Substitutions in a minibinder against bacterial peptide deformylase 1

A metal-binding cysteine marks this site on peptide deformylase 1, the bacterial enzyme that removes the formyl group from the start of newly made proteins. The cysteine lies among glycine-rich loops, with hydrophobic and acidic side chains on the surrounding surface. The binder is a helical miniprotein of 94 residues. All the structures and outcomes described here come from computation, and none has been measured.

Target sequence: MAIRNLRFNDDEILRKKCRVVDDINDRIKVLVEDMIETMYENNGVGLASPQVGILKRIFVVDAMDGAGSRVFINPEILEKSGEQTDEEGCLSLPGRHKPVKRANKIKIKALDVNGNEFVLDAEGFLARAIQHEYDHLEGVLFIDHEL

Starting binder sequence: SAEAERRRRAREFIREAERMIREFERFIRELERIPRSPERDELLRLIRFFVGFLKRKVREIRAGRLARPFLLDSLENVFRFLRSEARELLRRNQ

Predicted complex (target, then binder):
Amino acid sequence: MAIRNLRFNDDEILRKKCRVVDDINDRIKVLVEDMIETMYENNGVGLASPQVGILKRIFVVDAMDGAGSRVFINPEILEKSGEQTDEEGCLSLPGRHKPVKRANKIKIKALDVNGNEFVLDAEGFLARAIQHEYDHLEGVLFIDHEL
Amino acid sequence: SAEAERRRRAREFIREAERMIREFERFIRELERIPRSPERDELLRLIRFFVGFLKRKVREIRAGRLARPFLLDSLENVFRFLRSEARELLRRNQ
């Protein structure tokens, strides 16, 4: 388990699309553990793999709701509804903040680290965090959104 | 120096975390006075969890563990969300 170096600002990797994880092997499991540790070390509520230099469709979230860290491999947002607007920031864009409009509720499907598919209904801050991290997998940063 | 900058970041984190804690302890007392509801109970649970997290982190930093105060932005996002929820619920129950 290791802290990984964050990628910042205009690093081109933050603009690339991530590839599907074909095999959840030991290297992927180590990567996930490292991402969770890196997120917590930096007091983040979310982290996507491009932010640590890896272009795989993986992100982790802890919305500070008592559920601990949540892992999303090969995620797919199935439904979006409602709206919310609040300020966002990003570990990769230090000092930057702006209001971002997001869906208030989402339904998301993903794999866990054991390769088991799950579906999660998320709302409010958790939904915001998930949408933020999902964007990273598409090379989209929160600053790209118009209010 | 690197050590001086680390100490400055630690002091900044502690200052901001303690501000958040004080504000949320006030909200907890206010929320406890309104009628019980699933919304109130869940918000109290979330606020108490966040306060506990901040208190633990402050203790770690005071014990000499390195903190990255630069990364307060995410914690401030959680703080603002919960504060907004608390203010709205209290307003509806005045």
């Amino acid at each position: 388990m290791a802290i990984r170096n964050l990628r910042f600002n205009d690093d081109e990797i933050l603009r690339k699309k991530c590839r599907v994880v074909d095999d959840i092997n030991d290297r992927i499991k180590v990567l996930v553990e490292d991402m969770i540790e890196t997120m917590y070390e930096n007091n983040g509520v979310g982290l996507a793999s491009p932010q640590v230099g890896i272009l795989k469709r993986i992100f982790v979230v802890d919305a500070m709701d008592g559920a601990g860290s949540r892992v999303f491999i090969n995620p797919e947002i199935l439904e979006k509804s409602g709206e919310q607007t609040d300020e966002e920031g990003c570990l990769s864009l230090p000092g930057r903040h702006k209001p971002v409009k997001r869906a208030n509720k989402i339904k998301i499907k993903a794999l866990d680290v054991n390769g088991n598919e799950f579906v999660l209904d998320a709302e409010g801050f958790l939904a915001r965090a998930i949408q933020h991290e999902y964007d990273h997998l598409e090379g989209v940063l929160f600053i790209d959104h118009e209010l | 120096s690197a050590e001086a900058e680390r100490r400055r970041r630690a002091r900044e984190f502690i200052r901001e975390a303690e501000r958040m804690i004080r504000e949320f302890e006030r909200f907890i007392r206010e929320l406890e006075r309104i009628p019980r509801s699933p919304e109130r109970d869940e918000l109290l649970r979330l606020i108490r969890f966040f306060v506990g997290f901040l208190k633990r982190k402050v203790r770690e930093i005071r014990a000499g563990r390195l903190a990255r105060p630069f990364l307060l932005d995410s914690l401030e996002n959680v703080f603002r969300f919960l504060r907004s929820e608390a203010r709205e619920l209290l307003r509806r129950n005045q």

Every substitution is in the binder. Each mutant is made from the best design so far, called the parent, and is ranked against it for predicted binding.

1. The substitution p.Ser74Tyr, in helix 3, ranks far worse than the starting design. Binder Ser74 rests against target Gly44 and Val45, and with tyrosine there the binder cannot be placed reliably. The ring may be hard to accommodate so close to the target's backbone, though there are no trustworthy new contacts to confirm this.

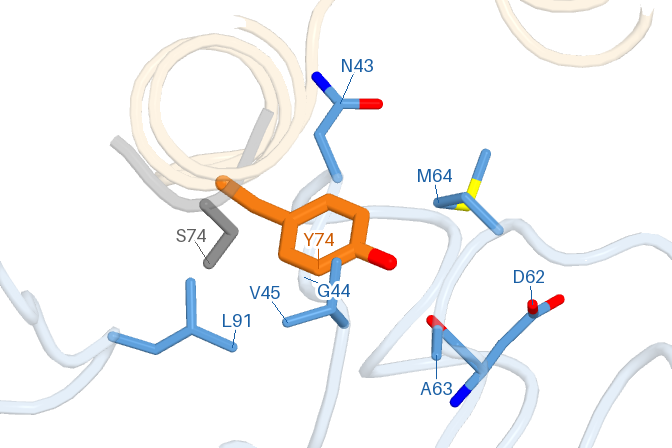
The p.Ser74Tyr mutant is laid onto the parent's pose near target Gly44, Val45 and Met64, with the old side chain gray, the new one orange and target residues blue. Each close-up shows one of several predicted models, with close polar atoms joined by dashes; the discussion ignores those that don't recur across predictions.

2. Combining p.Ser74Tyr with p.Arg80Lys, also in helix 3, ranks far worse too. In the parent, Arg80 lies against target Glu87. Lysine keeps the positive charge, but again no dependable pose emerges. It evidently fails to rescue the tyrosine, and its own effect cannot be separated out.

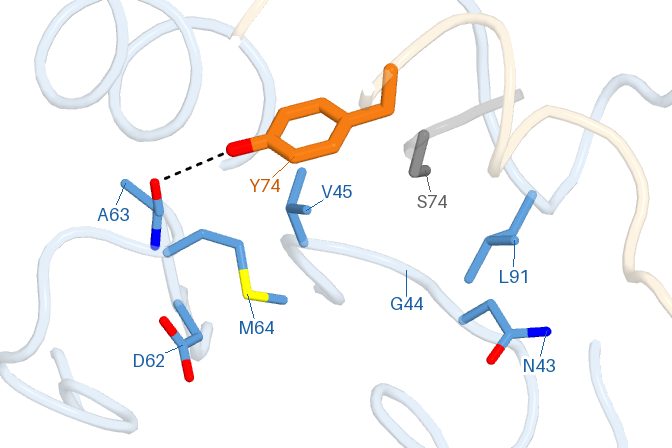
The site of p.Ser74Tyr is shown with target Asn43, Gly44, Val45 and Leu91.

3. With p.Phe70Ser in the loop before helix 3 and p.Phe81Ile in the helix itself, the mutant ranks far worse. The parent's Phe70 contacts target Pro94, while its Phe81 covers target Gly124 and Phe125. Without these rings the binding geometry becomes uncertain. Lost hydrophobic surface is a plausible cause, but either substitution could be responsible.

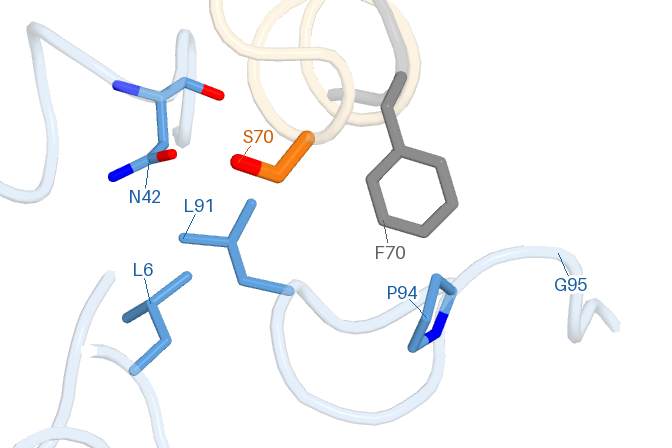
The p.Phe70Ser substitution is overlaid on the parent's pose beside target Leu91, Pro94 and Gly95.

4. The helix 2 pair p.Glu42Lys and p.Leu46Asn ranks worse. Binder Glu42 has no consistent partner on the target, whereas binder Leu46 leans on target Asp65. That makes the change from leucine to polar asparagine the likelier cause, although the mutant's placement is too uncertain to check and the charge reversal may also matter.

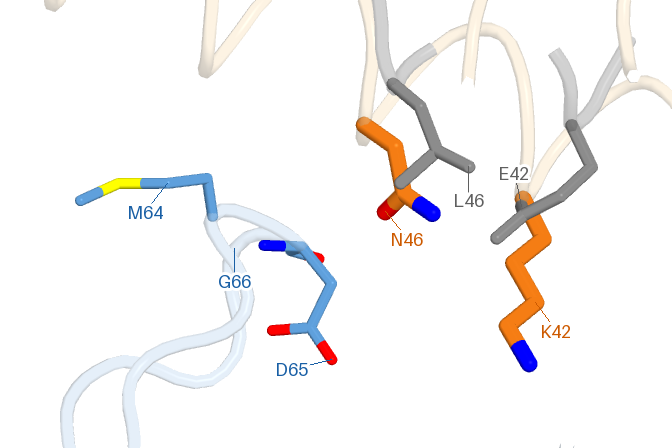
The substitutions p.Leu46Asn and p.Glu42Lys appear with target Met64, Asp65 and Gly66.

5. On its own, p.Arg45His in helix 2 ranks far worse. The parent's arginine donates a hydrogen bond to the backbone of target Asp65, and the histidine mutant yields no convincing complex. Histidine is shorter and mostly neutral, so it probably supplies neither the reach for that bond nor the charge that suits an acidic neighbourhood.

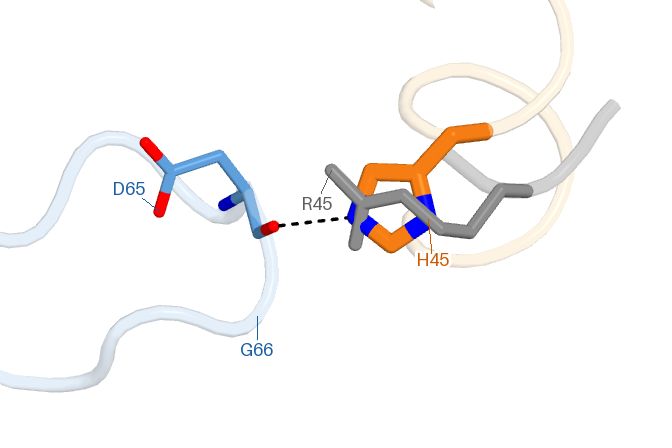
The p.Arg45His substitution is shown beside target Asp65 and Gly66.

6. The mutant carrying p.Asn77Ser, in helix 3, ranks better. Both side chains touch target Phe125, so the local contact does not explain the difference. A turn away, however, binder Asp73 gains a hydrogen bond to the backbone of target Gly95, suggesting that the smaller serine lets the helix settle more favorably. This mutant becomes the parent.

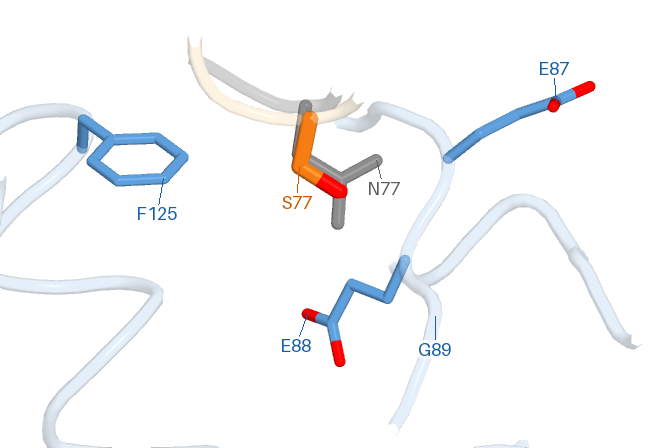
The p.Asn77Ser substitution is drawn with target Glu87, Glu88, Gly89 and Phe125.

7. Together, p.Phe49Ile in helix 2 and p.Arg68Glu in the loop rank far worse. Binder Phe49 normally lies across target Met64 and Gly66, and binder Arg68 sits against target Glu41. No reliable arrangement is found for the mutant. Isoleucine may cover the methionine patch less well than a flat ring, and glutamate may be repelled by the target's own glutamate, but the effects are confounded.

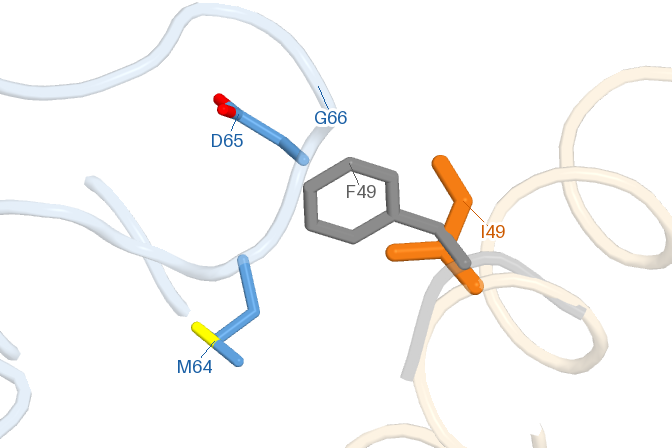
The site of p.Phe49Ile is shown with target Met64, Asp65 and Gly66.

8. Introducing p.Phe49Tyr and p.Ser74Glu gives a mutant that ranks better. Binder Tyr49 preserves the aromatic contact with target Met64 and Gly66. Binder Glu74 still touches target Gly44 and Val45, but also reaches target Cys90, the site's cysteine, and Leu91, and accepts hydrogen bonds from the target backbone at Val45, Gly46 and Leu91. Backbone amides are good partners for a carboxylate and may offset the like charge of target Glu133 nearby. The contacts point toward the glutamate, though this pair does not isolate it. Both substitutions are carried forward.

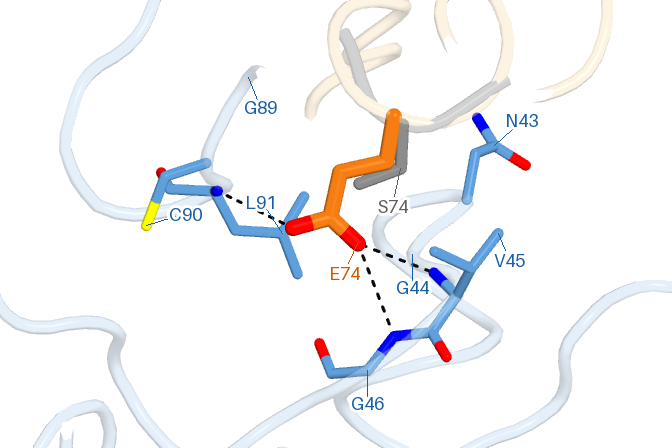
The p.Ser74Glu substitution appears among target Gly44, Val45, Gly46, Cys90 and Leu91.

9. The reversion p.Glu74Ser, made with its helix 3 neighbour p.Leu75Tyr, ranks worse. Serine retains only the packing against target Gly44 and Val45, giving up the backbone hydrogen bonds. Binder Tyr75 keeps the leucine's contact with target Asn43 and adds target Met64, which binder Phe50 now meets too. Elsewhere, binder Leu71 and Asp73 lose their packing against target Asn42 and Pro94, respectively, and binder Arg80 loses a salt bridge to target Glu87. The added packing apparently cannot make up for these losses.

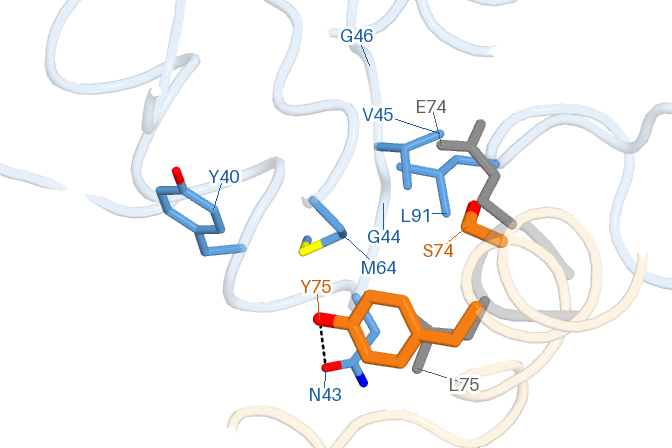
The substitutions p.Glu74Ser and p.Leu75Tyr are shown with target Asn43, Gly44, Val45 and Met64.

10. With p.Glu85Arg, further along helix 3, the design ranks far better. The glutamate has no persistent target contact, while the arginine forms a salt bridge with target Asp86. Binder Phe50 also comes against target Met64. The target is acidic from Asp86 through Glu88, so exchanging a negative side chain for a long positive one probably improves the electrostatic match. Arg85 joins the parent.

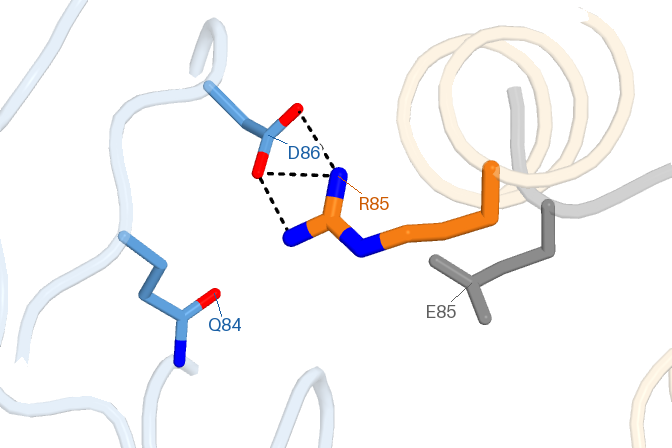
The p.Glu85Arg substitution is drawn beside target Gln84 and Asp86.

11. A mutant with p.Phe50Ile in helix 2 and p.Arg68Glu in the loop ranks far worse. In the parent, Phe50 contacts target Met64 and Arg68 makes a salt bridge with target Glu41. Neither replacement keeps a steady hold on the target. Binder Glu68 is shared with mutant 7, which casts suspicion on the charge reversal, but each time an aromatic ring is removed as well.

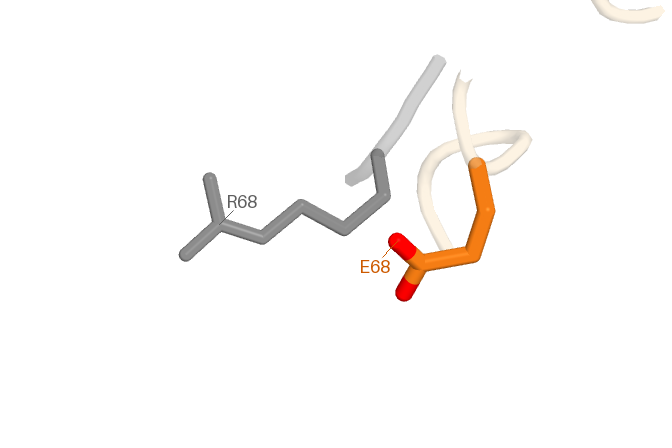
The site of p.Arg68Glu is shown with the parent laid onto the new pose and no target residue close enough to draw.

12. The single substitution p.Glu74Leu ranks far worse. Leucine's side chain cannot accept hydrogen bonds, and it lies against target Val45 and Met64 without reaching target Cys90 or Leu91. The binder shifts, and its Lys57 and Leu71 lose their hydrogen bonds to target Asn43, with that leucine's packing moving from target Asn42 to Asn43. This isolates the glutamate and suggests that its polar bonds help set the register of the wider interface.

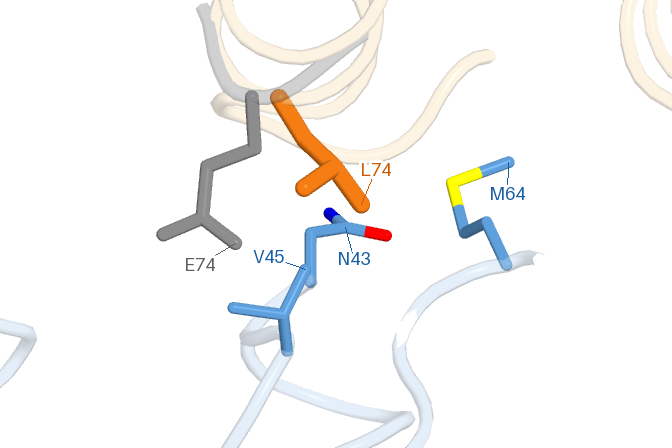
The p.Glu74Leu substitution appears near target Asn43, Val45 and Met64, with the parent laid onto the new pose.

13. Pairing p.Leu71Asn in the loop with p.Phe81Trp in helix 3 ranks better. Binder Asn71 gives up the packing against target Asn42 but keeps the backbone hydrogen bond to target Asn43. Binder Trp81 still covers target Gly124 and Phe125, extends to target Asp86 and hydrogen-bonds to target Gln84, as suits a larger ring bearing an NH group. Meanwhile binder Asp73 trades contact with target Pro94 for packing and a hydrogen bond with target His97, and binder Ser77 leaves target Phe125. Either substitution may contribute, and both are kept.

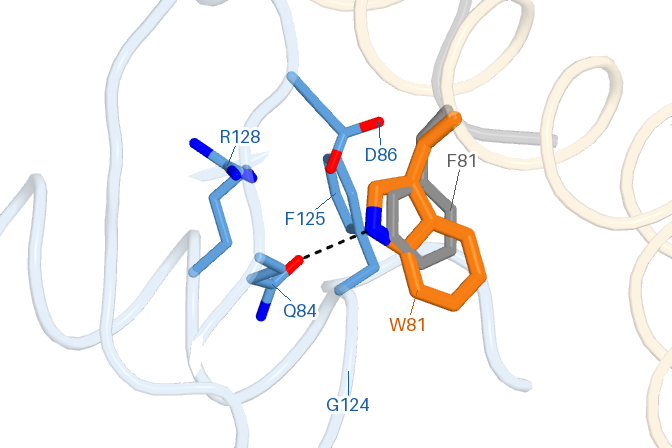
The p.Phe81Trp substitution is shown with target Gln84, Asp86, Gly124 and Phe125.

14. When p.Phe24Leu in helix 1 accompanies p.Pro69Ser in the loop, the mutant ranks better. Binder position 24 has no regular target contact in either form. Binder Pro69 only grazes target residues 41 to 43, whereas serine sits against target Asn42 and makes a backbone hydrogen bond to target Asn43. Removing proline frees an amide and loosens the loop, which may permit this fit, though an indirect effect of binder Leu24 is possible. Binder Phe13 also gains contact with target Asn43, and binder Arg85 a hydrogen bond to target Gln84. Both substitutions pass into the parent.

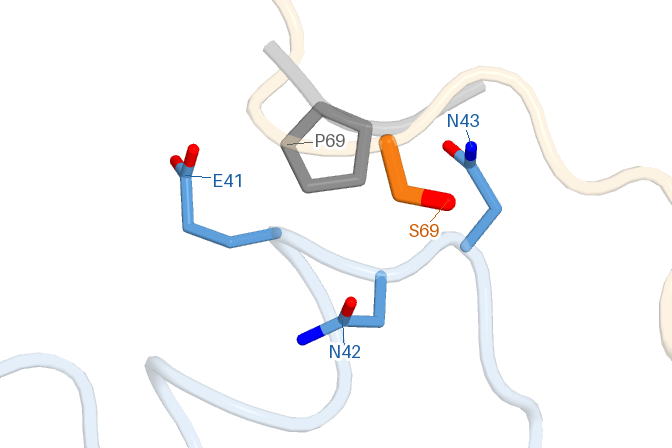
The p.Pro69Ser substitution is drawn alongside target Glu41, Asn42 and Asn43.

15. The helix 3 substitutions p.Asp73Arg and p.Leu75His together rank far worse. Binder Asp73 hydrogen-bonds to target His97 and the backbone of target Gly95, while arginine merely brushes the histidine. Binder His75 retains contact with target Asn43 and adds target Met64. However, binder Phe13 leaves target Asn43, and binder Glu74 loses its bond to target Gly46 and its contact with target Cys90. One or both substitutions seem to partly unseat the glutamate between them.

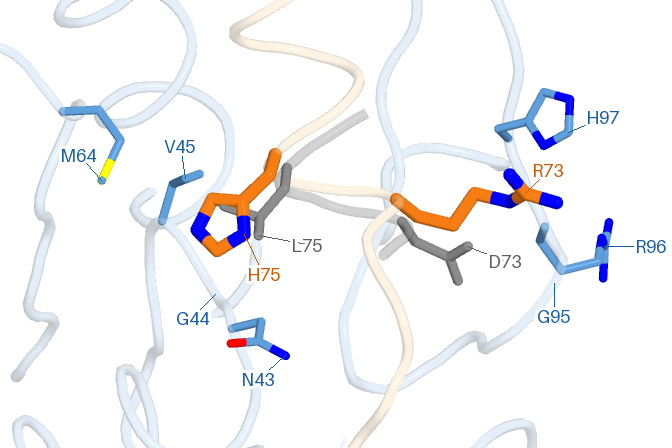
The substitutions p.Asp73Arg and p.Leu75His appear with target Asn43, Met64, Gly95 and His97.

16. Making p.Glu74Tyr with the reversion p.Trp81Phe ranks far worse. The tyrosine fits against target Gly44, Gly89, Cys90 and Leu91, but makes none of the glutamate's hydrogen bonds. The phenylalanine keeps target Gly124 and Phe125 while losing target Gln84 and Asp86. Along the helix, binder Ser77, Arg80 and Arg85 lose their polar links to target Gly89, Glu87 and Gln84, respectively. Both substitutions may cost something, and since the tyrosine finds room here, bulk alone probably does not explain its poor showing across the series.

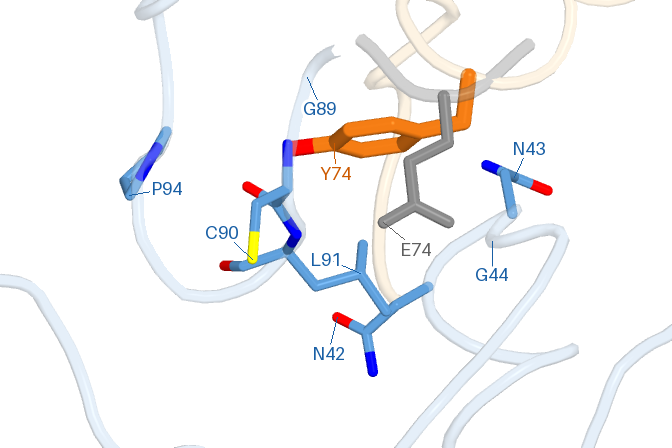
The p.Glu74Tyr substitution is shown among target Gly44, Gly89, Cys90 and Leu91.

17. The loop substitution p.Phe70Asn ranks about level with the parent. In this parent Phe70 only skims target Asn43, and asparagine makes no lasting contact. Binder Asn71 loses its backbone hydrogen bond to target Asn43 at little apparent cost. The ring seems dispensable here, although that need not hold in the starting design, where it contacts target Pro94. The parent is retained.

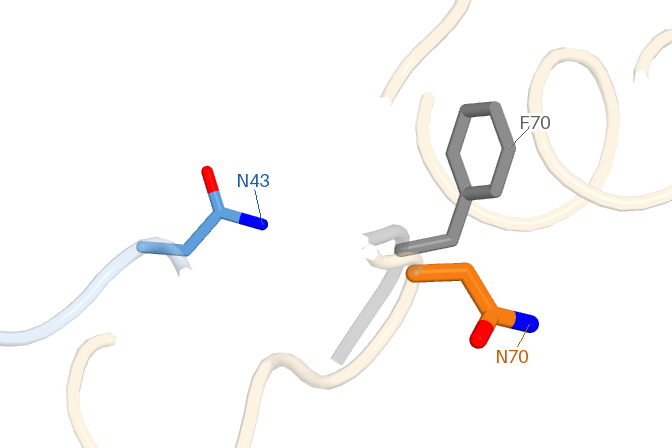
The p.Phe70Asn substitution is drawn beside target Asn43.

The best design overall is mutant 14, which ranks far better than the start and has a confidently predicted interface. It carries p.Phe24Leu, p.Phe49Tyr, p.Pro69Ser, p.Leu71Asn, p.Ser74Glu, p.Asn77Ser, p.Phe81Trp and p.Glu85Arg.

Final binder sequence: SAEAERRRRAREFIREAERMIRELERFIRELERIPRSPERDELLRLIRYFVGFLKRKVREIRAGRLARSFNLDELESVFRWLRSRARELLRRNQ

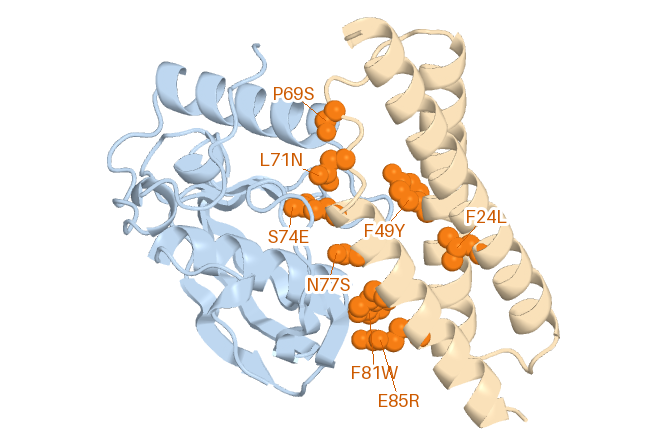
The whole final complex shows the target in pale blue and the binder in pale orange, with side chains that differ from the start as orange spheres.

Against this target, the predictions favor a binder whose helix 3 puts a carboxylate into the loops beside the cysteine. Binder Glu74 fills that role, bonding to the target backbone at Val45, Gly46 and Leu91. On the same helix they favor a small serine at 77 and an arginine at 85 facing target Asp86. The best design also has Asp73 bonded to target Gly95 and His97, Arg80 paired with target Glu87, and a broad aromatic Trp81 over target Gly124 and Phe125, though these positions are varied only in combinations.

Helix 2 supplies the other main surface, where the predictions prefer arginine to histidine at 45 for reaching the backbone of target Asp65. Binder Leu46 lies against that aspartate, and the binder's rings at 49, 50 and 53 gather around target Met64. In the binder's loop, Ser69 and Asn71 offer their backbone to target Asn43, while position 70 tolerates asparagine.

The clearest things to avoid are leucine or tyrosine at binder position 74, histidine at 45 and an acid at 85. On the weaker evidence of paired substitutions, the predictions also discourage isoleucine in place of the rings at 49, 50 or 81, asparagine at 46, a ring at 75, and charge reversal at 68 or 73.